Our target is 1,4-dihydroxy-2-naphthoyl-CoA hydrolase from Actinomycetota, an enzyme of menaquinone biosynthesis.

Here is its sequence: MLRTAGTLVERMGIELVEAAPERLVATMPVAGNTQPYGLLHGGASVVLAETLGSVGAALHAGPDRVAVGVDVNATHHRAVREGTVTGTAEPLHLGRTTASYQVVVTDEAGRRVCTARITSQLRDAPPR

The binder is a nanobody, and it starts as: EVQLLESGGGLVQPGGSLRLSCAASGRDFLLYSLAWFRQAPGKERELVSEIDMFGRTKYADSVKGRFTISRDNSKNTLYLQMNSLKPEDTAVYYCNAERSLFRRGDEYWGQGTLVTVSS

The site combines the target's N-terminal loop, around L2, R3 and T4, with the strand from E15 to A19 and a hydrophobic helical patch of V9, V55, A58 and L59. The nanobody meets it with all three CDRs. We number each chain sequentially, without an antibody numbering scheme.

None of these binders has been made or assayed, so every structure and every effect on binding is a prediction. A script picks the changes, and each design is built on and compared with the best so far, the incumbent.

## Design 1: F102M/R104E

We begin in the binder's CDR3. F102 lies against the target's V9, E15 and L16, with a backbone hydrogen bond to T4, while R104 has no lasting partner.

The design ranks about level with the incumbent, which stays. M102 keeps the backbone bond but gives up the ring's packing. Nearby, binder L101 now packs and hydrogen-bonds with target L16, replacing a bond from binder R99, and binder M53 reaches target L2. These gains may offset the losses. E104 finds no partner.

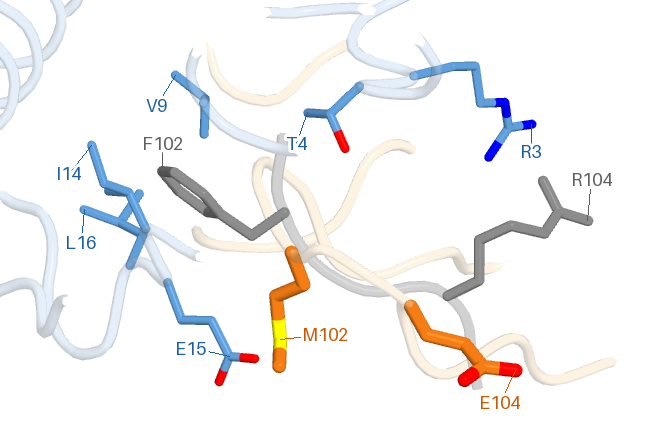
F102M/R104E near target T4, V9, E15 and L16, with old side chains in gray, new ones in orange and target residues in blue. Dashes in these pictures mark polar contacts in a single prediction; the text goes by what most predictions agree on, which may be fewer bonds.

## Design 2: L31I/S100H

In CDR1, L31 lies along the target strand from L16 to A19. S100, in CDR3, makes no regular contact.

The calculation has no real preference, so we keep the incumbent. I31 holds only L16, but H100 packs against target L2 and hydrogen-bonds to its backbone, with a further backbone bond to T4. Binder M53 also reaches target L59. Plausibly, a better grip on the N-terminal loop makes up for a poorer one on the strand.

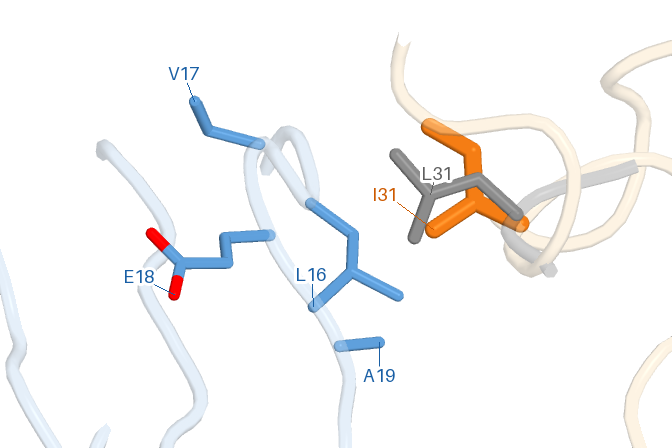
L31I beside target L16, V17, E18 and A19.

## Design 3: S33G

This change strips the side chain from CDR1's S33, which has no consistent contact with the target.

The ranking hardly moves, and the serine stays. G33 makes no contact either, so the hydroxyl seems to contribute little.

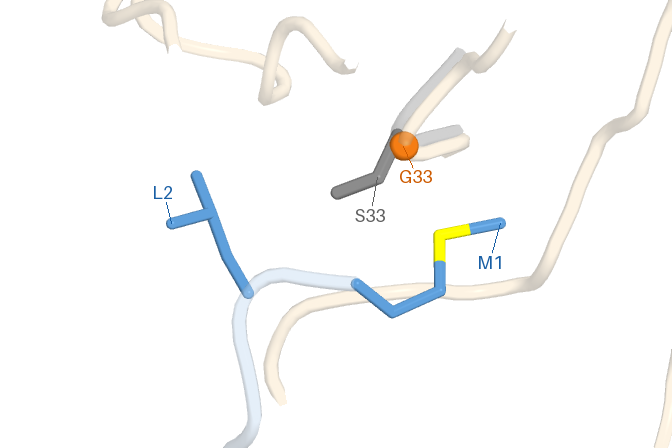
S33G, with target M1 and L2.

## Design 4: G55F/L101S

The binder's G55, in CDR2, just brushes target P63, and its L101 rests on target T4.

This pair is disfavored by the calculation. The nanobody cannot be placed reliably, so we have no new contacts to read. A phenyl ring may be too bulky where glycine sat, or serine may remove useful hydrophobic surface; we cannot separate the two.

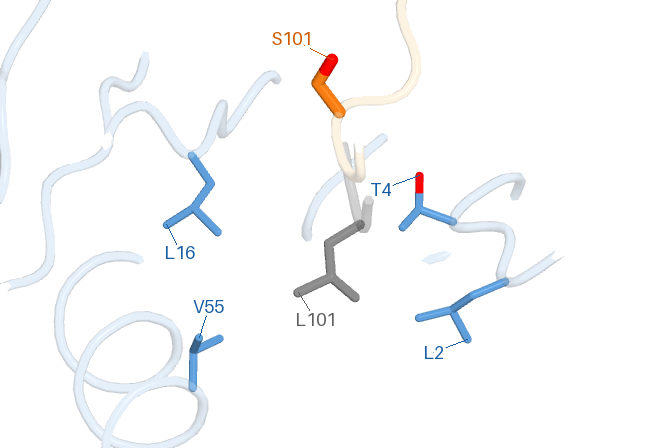
L101S laid onto the earlier design's pose, among target L2, T4, L16 and V55.

## Design 5: D52G/F102L

D52, in CDR2, sits against target L2. F102, as before, covers target V9, E15 and L16 and bonds to T4 through its backbone.

The design ranks far lower, with no dependable pose. Since methionine was tolerated at 102, suspicion leans toward the loss of D52, which may help shape CDR2. Still, leucine is not tested alone.

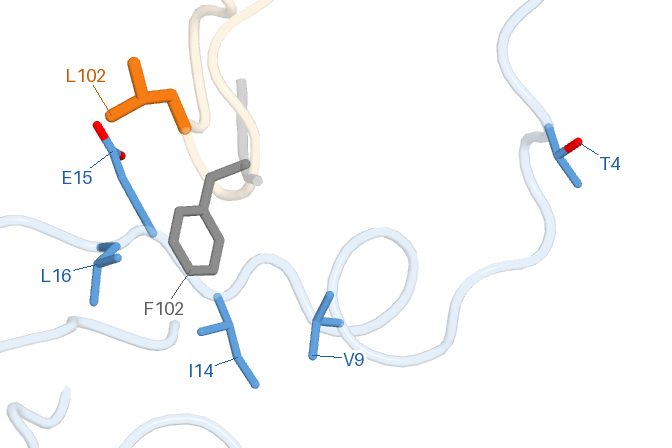
F102L near target T4, V9, I14, E15 and L16.

## Design 6: F54S/R103Q

The ring of CDR2's F54 covers the target's V55, A58 and L59. In CDR3, R103 lies against target E15 and forms a salt bridge with it.

The calculation strongly disfavors the result and cannot settle on a binding mode. Serine is too small and polar to cover the helix as a ring does, and glutamine has no charge to offer E15. Either loss could be responsible.

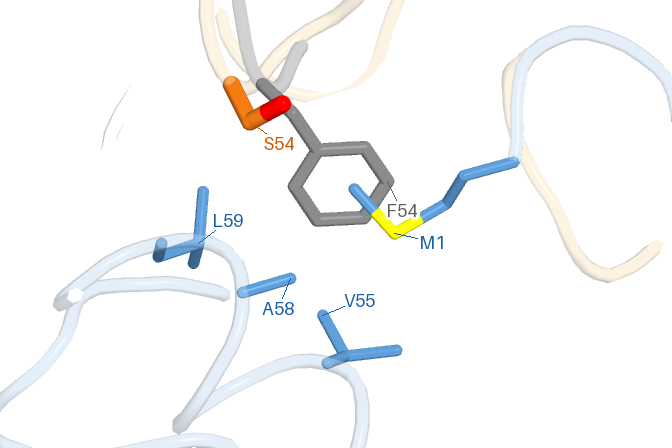
F54S facing target V55, A58 and L59.

## Design 7: R56S/R103I

Here two binder arginines are replaced. R56 only grazes target L2 and P63, whereas R103 makes the salt bridge to E15.

We get a much lower rank and an uncertain pose. This design shares the loss of R103 with the previous one, which suggests that the charge pair matters, though R56S may contribute.

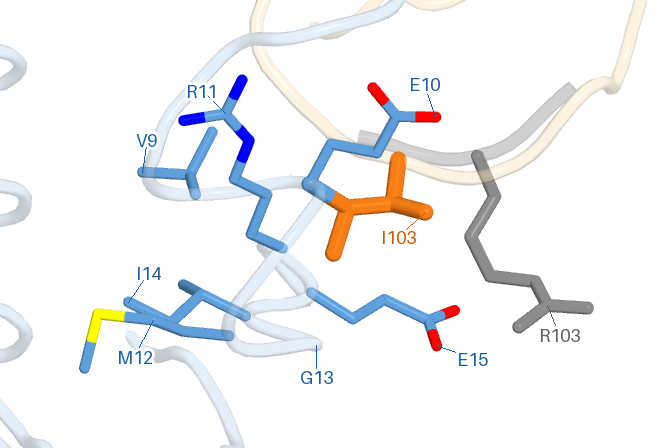
R103I beside the target stretch from V9 to E15.

## Design 8: F102G/R104K

Now F102 loses the whole side chain that meets target V9, E15 and L16. R104, still without a partner, becomes another basic residue.

This design ranks higher and becomes the incumbent, carrying both changes forward. G102 only skims target T4, I14 and E15, and K104 skims E10. The gains appear elsewhere: binder D52 reaches target M1, M53 reaches L2, and L101 reaches L16. Perhaps glycine lets CDR3 settle so that its neighbors fit better, but the lysine may share the credit.

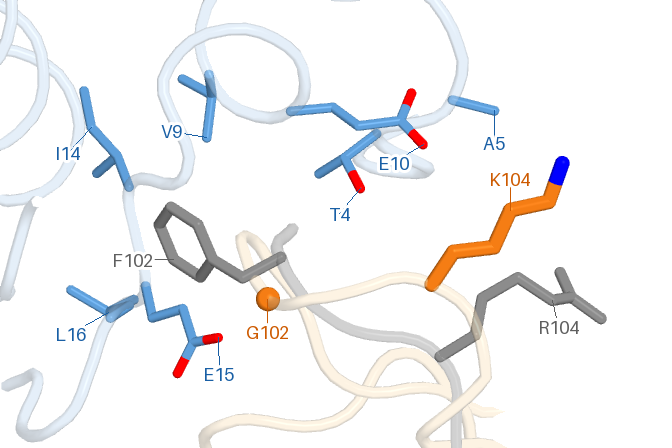
F102G/R104K near target T4, V9, E10, I14, E15 and L16.

## Design 9: T57S

T57, in CDR2, makes glancing contact with target M1, and this change removes its methyl group.

The calculation is essentially indifferent, so threonine remains. S57 no longer reaches the target, and that light touch was probably worth little.

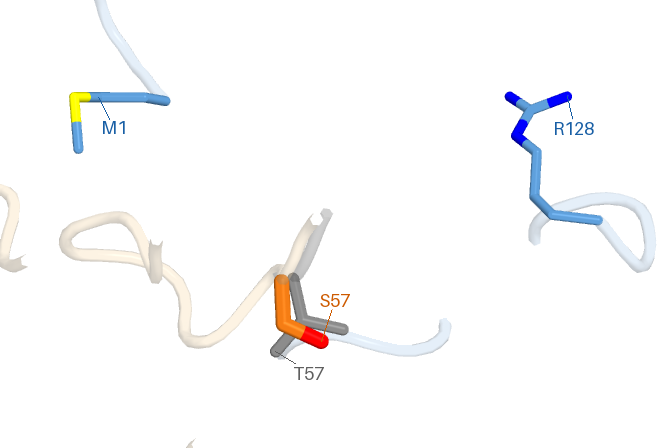
T57S, with target M1 and R128.

## Design 10: F54W/E98D

In the incumbent, F54 touches target L2 as well as V55, A58 and L59. CDR3's E98 lies against target R3 and forms a salt bridge with it.

Although both changes are chemically conservative, the design ranks far lower and has no trustworthy pose. Tryptophan may be too large for the space by the helix, or aspartate too short to reach R3.

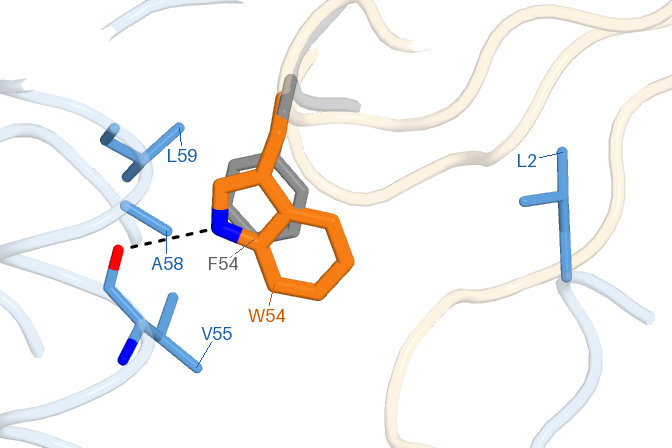
F54W against target L2, V55, A58 and L59.

## Design 11: T57D/G102Y

The binder's T57 is only just in reach of target M1, and G102 lightly touches T4, I14 and E15.

The pair is neither favored nor disfavored, and we leave it behind. D57 forms a salt bridge with target R128 and Y102 leans on E15, while binder D52 loses M1. New contacts need not add up to a better predicted binder. Evidently, position 102 can also accommodate a ring in this setting.

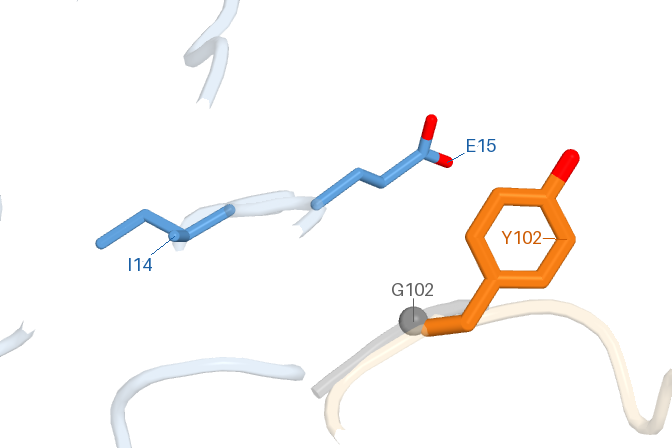
G102Y beside target I14 and E15.

## Design 12: K58E/L101F

K58, at the edge of CDR2, grazes target M1. L101 now sits among target L2, T4 and L16.

The calculation favors this design, and both changes enter the incumbent. F101 keeps the leucine's partners, extends to V9 and V55, and makes a backbone-to-backbone hydrogen bond with L16. E58 lies against M1 and forms a salt bridge with target R128. The ring probably fills a hydrophobic hollow more completely, while an acid should suit this arginine-bearing edge better than lysine does.

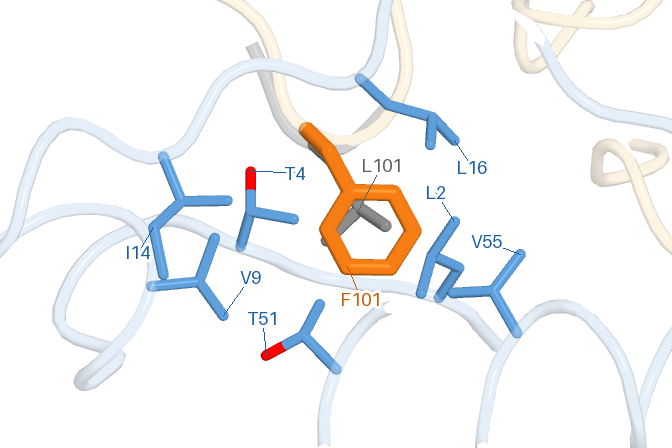
L101F among target L2, T4, V9, I14, L16, T51 and V55.

## Design 13: D28G

Back in CDR1, D28 has only a marginal contact with target V17.

With glycine here the design ranks higher, so it takes over as incumbent. G28 has no persistent contact, and the contacts do not explain the gain. Glycine may relax the loop, or it may help to remove an acid near a strand that carries glutamates.

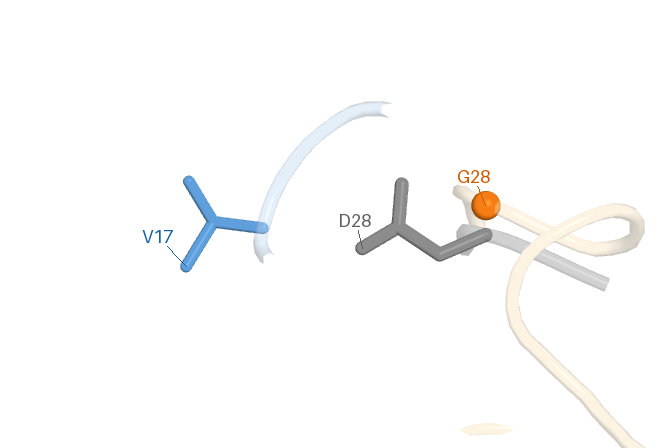
D28G near target V17.

## Design 14: F101L

This change restores the original leucine. F101 currently touches target L2, T4, V9, L16 and V55, and bonds to the backbone of L16.

The reversion ranks lower, and phenylalanine stays. L101 keeps T4, L16 and the backbone bond, but loses L2, V9 and V55. Farther off, binder E50 loses a salt bridge to target R3, and binder D52 and E58 let go of M1, although E58 gains a bridge to R128. This single change isolates the value of the ring, which probably both fills the hollow and steadies the target's N-terminus.

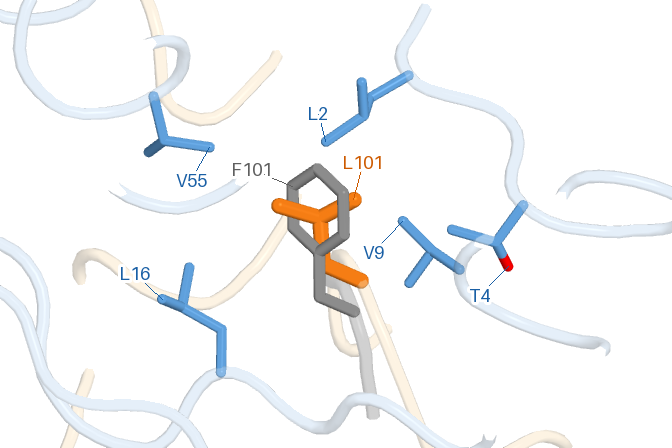
F101L among target L2, T4, V9, L16 and V55.

## Design 15: E98R

Next comes a charge reversal at binder E98, which once paired with target R3 but has no regular partner in the incumbent.

The rank is much the same, and we keep glutamate. R98 also stays clear of the target. With binder E50 and E58 now attending to R3, the charge at 98 seems to matter little.

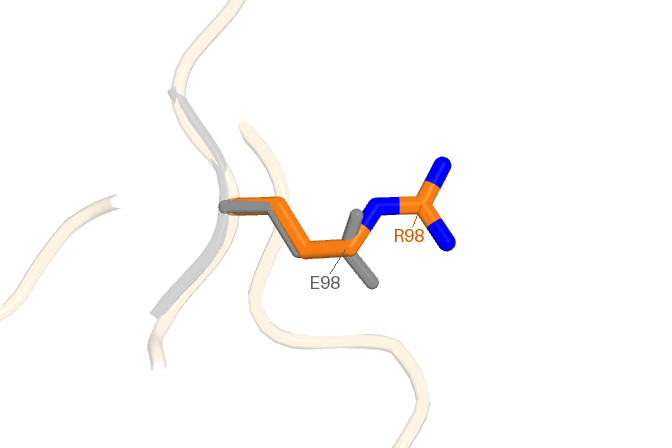
E98R, with no target residue close enough to draw.

## Design 16: F54R/G55E

Two neighbors in CDR2 become charged. F54 contacts target L2, V55, A58 and L59, and G55 brushes P63.

The design is heavily disfavored, and no reliable pose emerges. Burying arginine against a hydrophobic patch is likely costly, and glutamate may crowd the place that glycine occupied. Either could be enough.

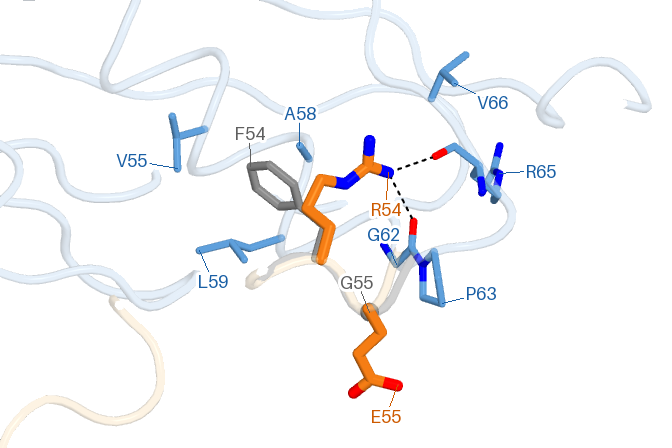
F54R/G55E near target V55, A58, L59, G62, P63, R65 and V66.

## Design 17: D52R/E58P

Binder D52 sits against target M1 and L2. E58 also touches M1, and its salt bridge in the incumbent is to R3.

This design ranks far below the incumbent. The pose shifts, with R52 pressed against the like-charged target R3 and P58 out of contact. Binder F37 picks up M1, but M53 loses L2 and F54 loses both L2 and L59. Repulsion and the missing salt bridge are likely causes, and proline may also distort the backbone.

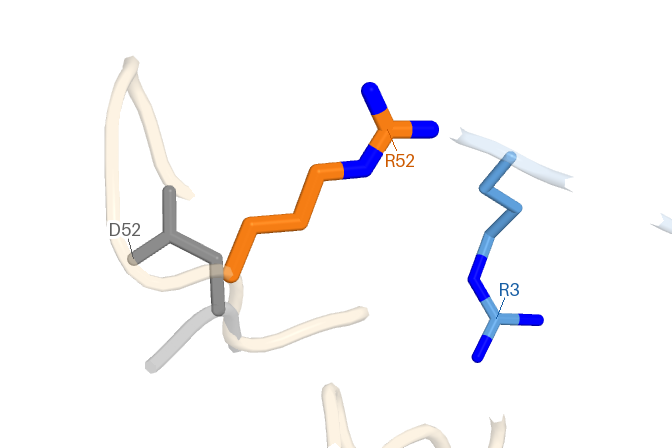
D52R beside target R3, with the old binder laid onto the new pose.

## What this target wants

The best design overall is design 13, which carries D28G/K58E/L101F/F102G/R104K. It ranks far higher than the start, and its interface is predicted with confidence.

Its sequence is: EVQLLESGGGLVQPGGSLRLSCAASGRGFLLYSLAWFRQAPGKERELVSEIDMFGRTEYADSVKGRFTISRDNSKNTLYLQMNSLKPEDTAVYYCNAERSFGRKGDEYWGQGTLVTVSS

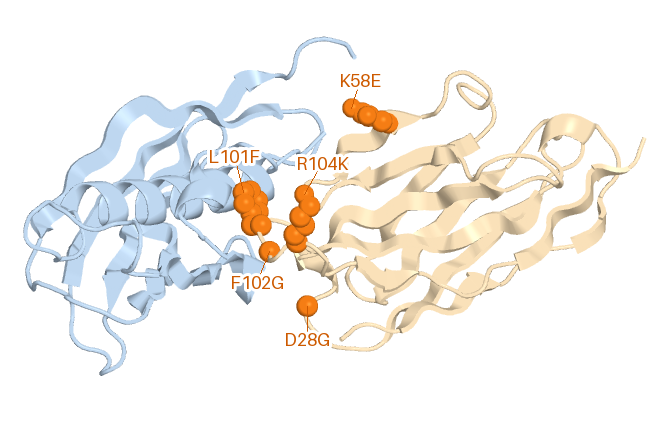
The whole final complex, with the target in pale blue, the binder in pale orange and side chains that differ from the start as orange spheres.

The predictions favor a hydrophobic center built on two binder phenylalanines. F101 fills the space among target L2, T4, V9, L16 and V55, where it outranks leucine in a direct comparison. F54 covers target L2, V55, A58 and L59; every design replacing it ranks far lower, though each carries a second change. Around them, binder L30, L31 and M53 add hydrophobic contact, while R99 and F101 hydrogen-bond to the backbone of target L16.

At the rim, the predictions favor complementary charge: binder R103 for target E15, and the acids E50, D52 and E58 around the target's N-terminus, with E50 and E58 pairing with R3. Glycine is preferred to aspartate at binder position 28. Position 102 needs no large side chain, and positions 33, 57 and 98 show some tolerance.

The changes to avoid, judging from paired designs, are a polar, charged or larger residue at binder position 54, bulk at 55, loss of the positive charge at 103, and loss of the acid at 52, especially for a basic residue that faces target R3.